Nanobody edits against a PadR family regulator

The starting design was a 123-residue nanobody (VHH) modeled against a PadR family transcriptional regulator from a Gemmatimonadota bacterium, possibly a single domain of that protein. All structures and binding effects here were computed, and none was tested experimentally.

Target: MGKYLLGEFEHLVLLTIIRLGDSAYGVSITNDLTAQTGKEVAQAATYLTLRRLEEKGWITGSAGEATAKRGGRVKRYYRITHAGLARVKESRDTLLSMWSGIGEQLS

Starting design: QVQLVESGGGLVQAGGSLRLSCAASGRTDSIQAMAWFRQAPGKEREFVAAVYRRGSTDYADSVKGRFTISRDNAKNTVFLQMNSLKPEDTAVYYCAAILINLDVIGVEDVDYWGQGTQVTVSS

The predicted pose of the binder on its target:
Amino acid sequence: MGKYLLGEFEHLVLLTIIRLGDSAYGVSITNDLTAQTGKEVAQAATYLTLRRLEEKGWITGSAGEATAKRGGRVKRYYRITHAGLARVKESRDTLLSMWSGIGEQLS
Amino acid sequence: QVQLVESGGGLVQAGGSLRLSCAASGRTDSIQAMAWFRQAPGKEREFVAAVYRRGSTDYADSVKGRFTISRDNAKNTVFLQMNSLKPEDTAVYYCAAILINLDVIGVEDVDYWGQGTQVTVSS
Repeated sequence: MGKYLLGEFEHLVLLTIIRLGDSAYGVSITNDLTAQTGKEVAQAATYLTLRRLEEKGWITGSAGEATAKRGGRVKRYYRITHAGLARVKESRDTLLSMWSGIGEQLS
Repeated sequence: QVQLVESGGGLVQAGGSLRLSCAASGRTDSIQAMAWFRQAPGKEREFVAAVYRRGSTDYADSVKGRFTISRDNAKNTVFLQMNSLKPEDTAVYYCAAILINLDVIGVEDVDYWGQGTQVTVSS
């Protein structure tokens, strides 16, 4: 059943990974989500979603540099896969199609 | 909005080396990866090597250990050092720019192509 549409938060996380390009890691993703949506986003929710997206093969993570600000822990940087990109595009197209019939009713 | 200009191709004997350069201009701040592809006569264009903005690299199996991709400090020029060249490496080599930070780069992911530079390896 989950194969039909992305969950809303999964969709937002994937878009944020695309937006951030080479700078997408847990903290930066959470910060960008907060900035773009205007809503407080829990770091734990981001990490759980990233794990799920990686398990589905929609993103890949790799070790990056560590910083003193993070207690020396190595940042995990994320890239979107072809499968993830296809899911984002499919979800976008479905939503736009559904919007096209009701735009006036909601304006 | 991105222009790519290759140079450094030529004729070389098997076992020899060449260094290709690709200069990017225009809206280069949007580039997430630069890559080299090649196309031999009658064959499809194939991936050779890529370097991402953060400096990680990826190589086709056929060139691993022989080719090295690198980027200069300004990040607007990418190089392909080709060592231990074989006649099978004979192709037109194309520079490519990719705007999405993808885990695996193929021909259909390329947003901008260079004009190509010929590499010929004689036996």

Numbering runs sequentially along each chain, without an antibody scheme. The target's G21-D22 loop met Q32 of the binder's CDR1 and R53 and R54 of CDR2. R54 also reached target Y77, while Y52 and S56 flanked target R79. In CDR3, N101 and D103 made backbone hydrogen bonds with target strand residue I80, and I100, L102 and D109 lay against the helix carrying target H82 and L85. Each mutant was built on, and compared with, the incumbent, the best design so far.

The first mutant was N101->Q/L102->I. Predicted binding was reduced. N101 had hydrogen-bonded to target G21, R79 and I80, tying the loop to the strand. The longer glutamine bonded to the backbone of target D22 instead and lost the strand, while I102 kept the leucine's contacts and added target T81. The lost bonds were a plausible cause, though the edits were not separated.

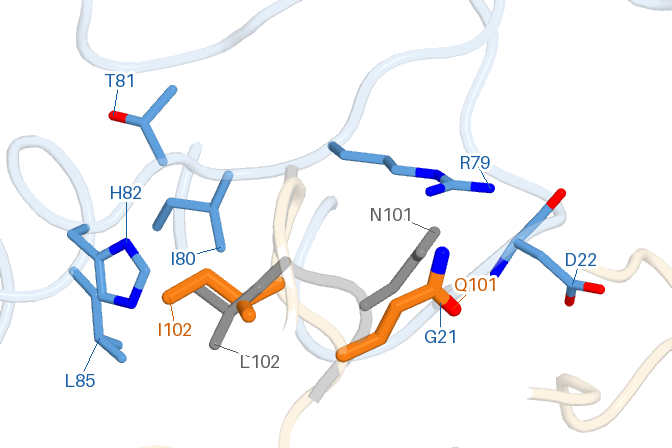
N101->Q/L102->I near target G21, D22 and R79 to H82, with old side chains in gray, new ones in orange and target residues in blue. The close-ups each come from a single predicted structure, whose polar contacts are dashed; some don't hold up in repeat predictions, and the text doesn't count them.

With L102->M alone, computed binding went down. Leucine had packed against target I80 and H82; methionine touched T81, H82 and L85 but left I80. That exchange of a strand contact for others may have been a poor one in this setting.

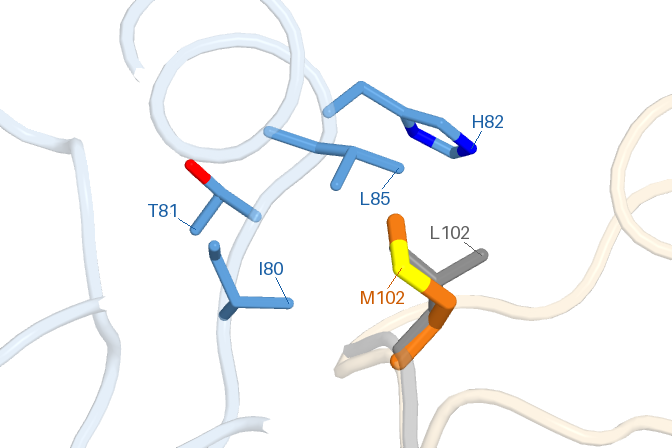
L102->M beside target I80, T81, H82 and L85.

I100->Y/D103->W was far less likely to bind, by the model. I100 had rested on target L85, and D103 on T60 and T81 beside its backbone bond to I80. The mutant had no reliable pose, so crowding by either aromatic ring was only a guess.

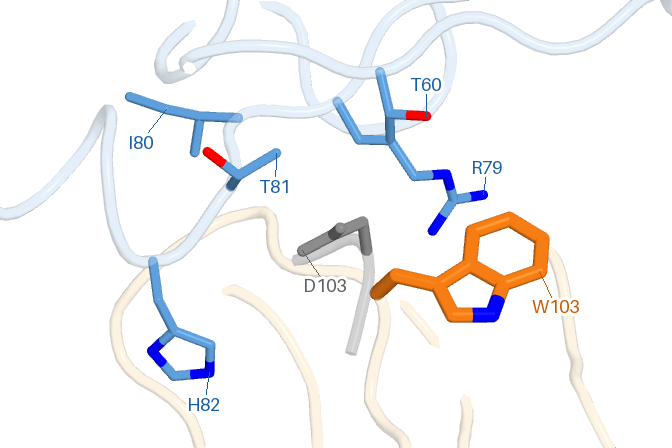
D103->W with target T60 and R79 to H82.

R54->K sharply reduced predicted binding. Arginine had packed on and hydrogen-bonded to both target D22 and Y77, and with lysine the model could not place the binder confidently. Since the charge was conserved, arginine's reach and its flat guanidinium group, with several hydrogen-bond donors, probably mattered.

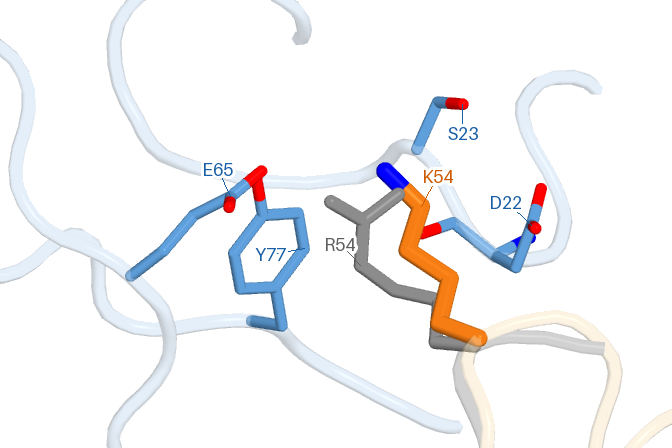
R54->K laid onto the incumbent's pose, with target D22, S23, E65 and Y77.

For R54->Y/L102->F, computed binding fell a long way. Y54 stayed by target D22 and touched S23 but lost Y77, and binder Q32 let go of the G21-D22 loop. F102 added target T81 and L85 to the leucine's contacts, yet that broader packing did not rescue the pair.

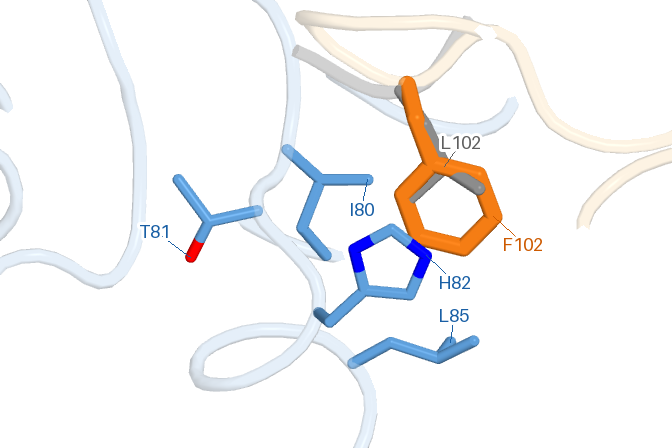
L102->F among target I80, T81, H82 and L85.

S30->R/Q32->R, in CDR1, greatly reduced predicted binding. Position 30 made no steady contact before or after. R32 still touched target G21, but its hydrogen bond moved from the backbone of D22 to that of R19. Binder N101 also lost its backbone bond to target I80, suggesting that the disturbance spread into CDR3.

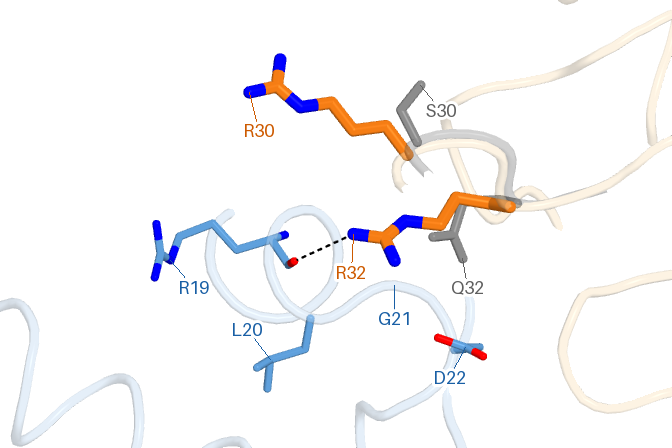
S30->R/Q32->R near target R19, L20, G21 and D22.

Next came R54->G/L102->F, which the model rated much less likely to bind. No dependable pose emerged. Glycine left no side chain to span target D22 and Y77, and the phenylalanine's share of the loss could not be read.

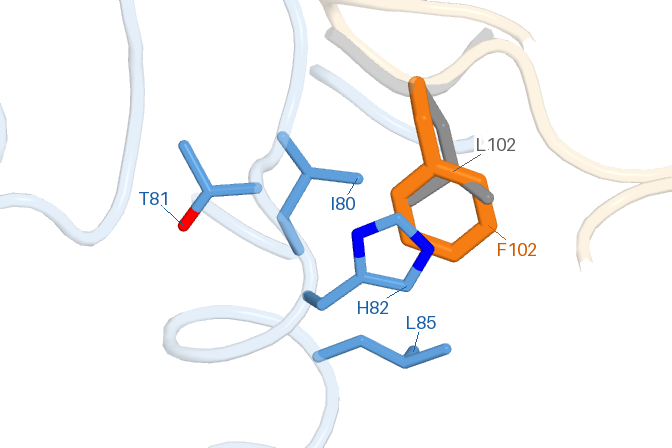
L102->F with target I80, T81, H82 and L85.

With G106->L, predicted binding was improved. Glycine had made no steady contact, whereas leucine packed on target H82. A nonpolar side chain against the histidine ring likely buried more surface at the edge of the site. This mutant became the incumbent.

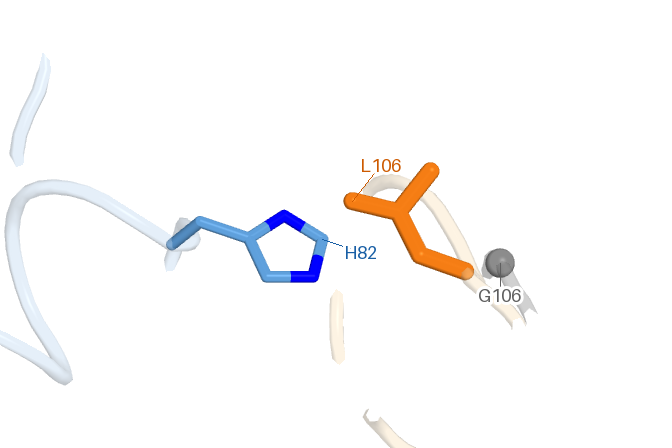
G106->L next to target H82.

L102->M/D109->H raised computed binding. In the incumbent, L102 touched only target I80; methionine kept that contact and added T81 and L85. H109 packed on and hydrogen-bonded to target H82, as aspartate had. Methionine had lowered predicted binding earlier, so either it fitted better with L106 present or the histidine carried the gain. Both edits were kept.

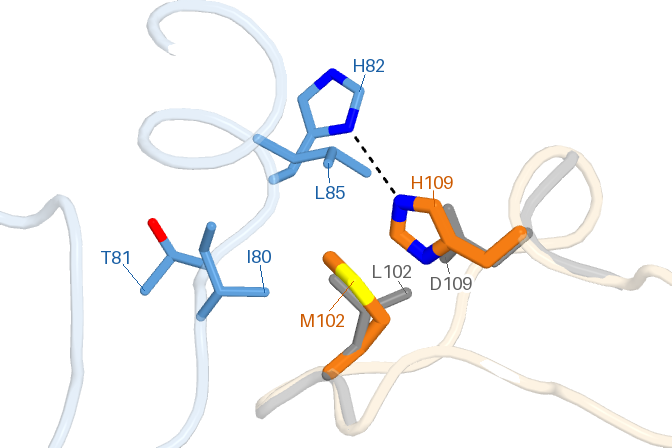
L102->M/D109->H around target I80, T81, H82 and L85.

R54->S/N101->W left predicted binding much reduced. The model found no convincing pose. Serine was presumably too short to reach target Y77, and tryptophan bulky for the asparagine's place between target G21 and R79, but either edit could have been responsible.

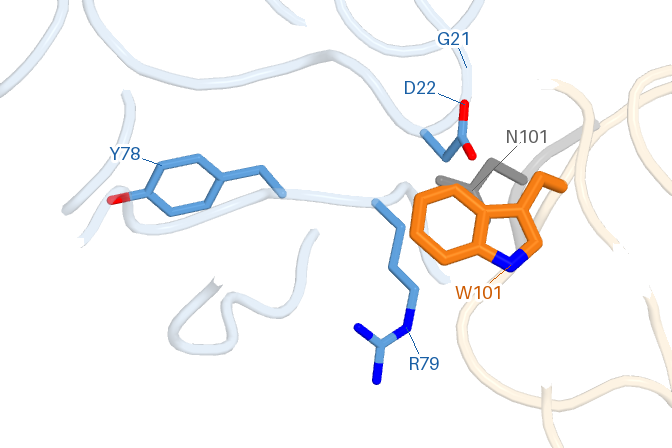
N101->W with target G21, D22, Y78 and R79.

R54->G was then made alone, and computed binding dropped steeply. The binder again had no settled position. Removing the side chain that joined target D22 to Y77 was enough by itself, although glycine may also have loosened CDR2.

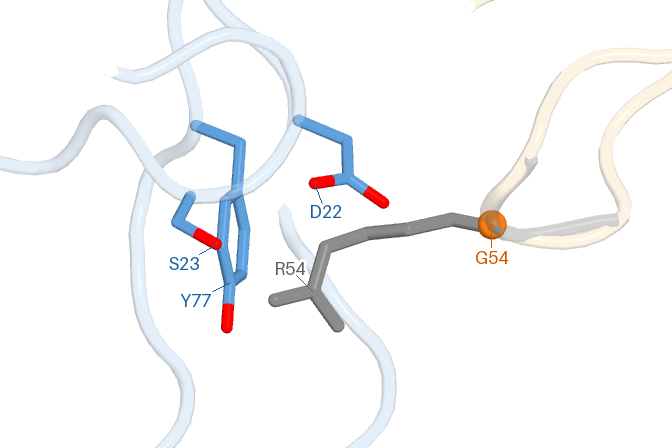
R54->G laid onto the incumbent's pose, with target D22, S23 and Y77.

Y52->W/S56->D was more likely to bind, by the model. Tryptophan packed on target R79 as tyrosine had, and aspartate replaced the serine's hydrogen bond to R79 with a salt bridge. A broad ring and a nearby negative charge both suit arginine's flat, positive tip, which probably explained the gain. The pair joined the incumbent.

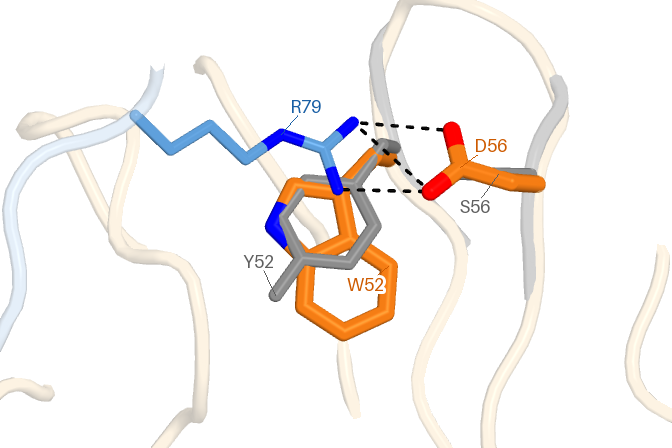
Y52->W/S56->D beside target R79.

After N101->V/H109->D, predicted binding was strongly reduced. The restored D109 made the same contacts with target H82 as histidine had. Valine still packed on target G21 and R79 but lost all of the asparagine's hydrogen bonds, and binder Q32 and I100 lost their contacts too. This pointed toward position 101 without isolating it.

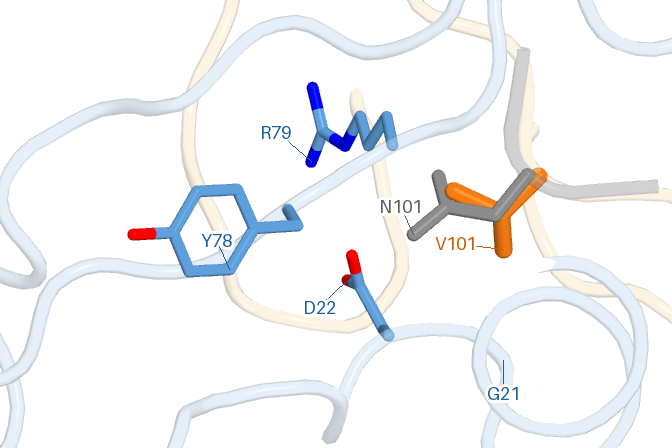
N101->V near target G21, D22, Y78 and R79.

N101->D/D103->E sent computed binding far down, and no pose could be trusted. Aspartate matches asparagine in size but lacks the amide donor that probably bonded to the backbone of target G21. The longer E103 may also have fitted poorly by target T60 and T81.

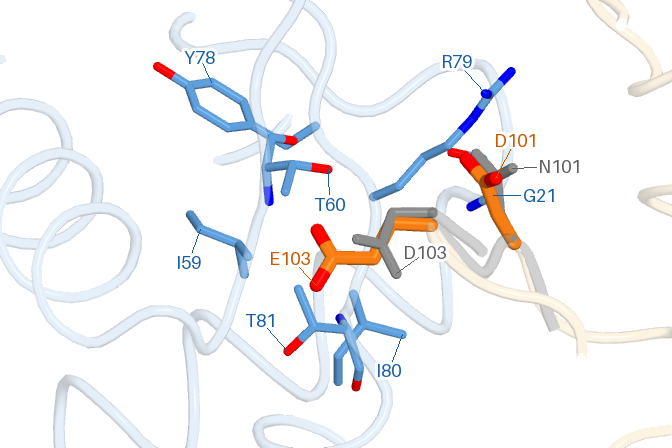
N101->D/D103->E laid onto the incumbent's pose, with target G21, T60 and Y78 to T81.

The single edit D56->N reduced predicted binding. The salt bridge to target R79 gave way to a glancing contact, and binder W52 lost its packing on R79 and N101 its hydrogen bond to it. With size nearly unchanged, the negative charge appeared to be what held R79 in place for its other partners.

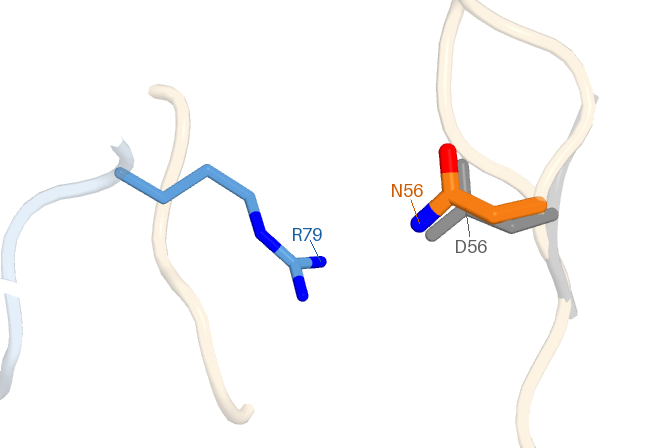
D56->N next to target R79.

By the model, R54->A/M102->K was much less likely to bind. Its placement was too uncertain to assign contacts. Alanine could not span target D22 and Y77, and lysine brought a charge to where methionine had met the nonpolar target I80 and L85. Their separate costs were unknown.

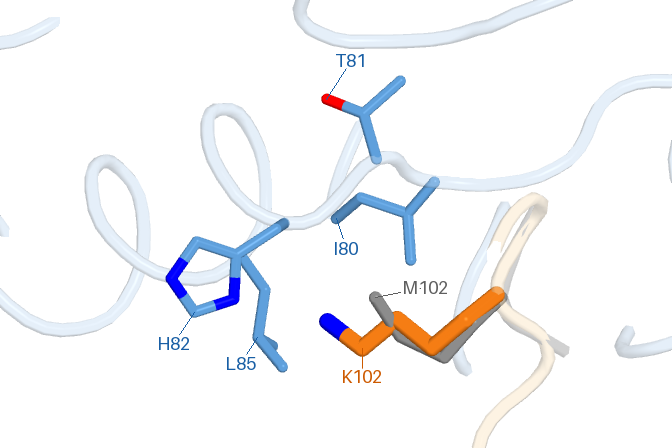
M102->K laid onto the incumbent's pose, with target I80, T81, H82 and L85.

With R53->V/R54->Q, computed binding went down. Valine still packed on target D22 but lost the salt bridge. Glutamine kept the hydrogen bond to the backbone of D22 and bonded to target R79 instead of Y77. The decline was milder than for the other position 54 mutants, perhaps because glutamine found this substitute partner.

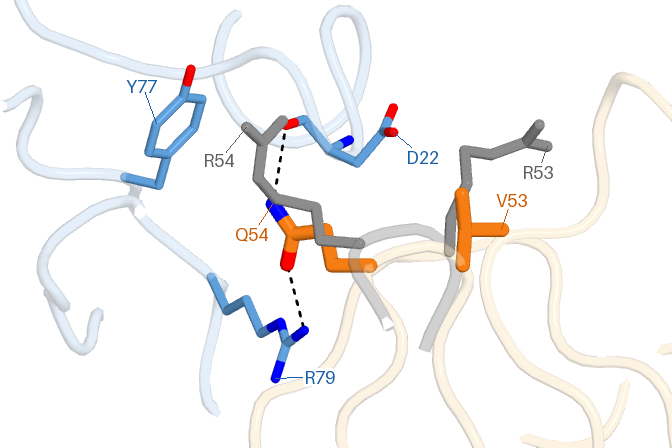
R53->V/R54->Q with target D22, Y77 and R79.

The best design overall carried Y52->W/S56->D/L102->M/G106->L/D109->H. Its predicted binding was greatly improved over the start, and its interface was modeled with confidence.

Final design: QVQLVESGGGLVQAGGSLRLSCAASGRTDSIQAMAWFRQAPGKEREFVAAVWRRGDTDYADSVKGRFTISRDNAKNTVFLQMNSLKPEDTAVYYCAAILINMDVILVEHVDYWGQGTQVTVSS

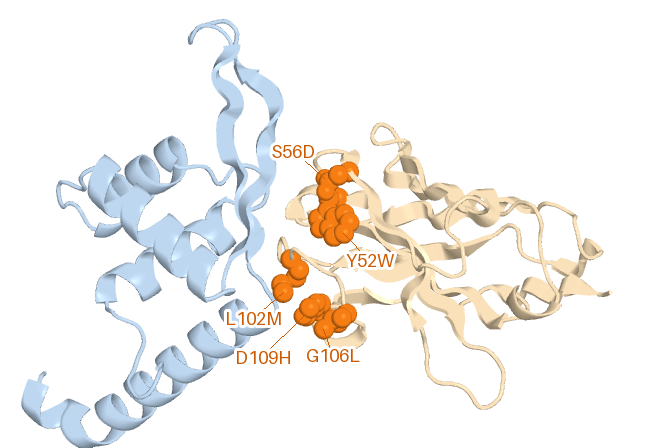
The whole final complex, with the target in pale blue, the binder in pale orange and side chains that differ from the start as orange spheres.

For this target, the predictions favored keeping the polar contacts around its G21-D22 loop and neighboring strand. Arginine at binder position 54, spanning target D22 and Y77, had the clearest support, since even lysine could not replace it. Asparagine at 101, linking target G21, R79 and I80, was also preferred, as were Q32, R53, I100 and D103, although these were only changed in paired edits.

Target R79 was best served by an acidic side chain at binder position 56, with an aromatic ring at 52. The target's I80, H82 and L85 surface favored nonpolar packing from leucine at 106 and, in combination with H109, methionine at 102. The predictions argued against replacing R54 or N101, neutralizing D56, placing arginines at 30 and 32 together, or putting large aromatics at both 100 and 103.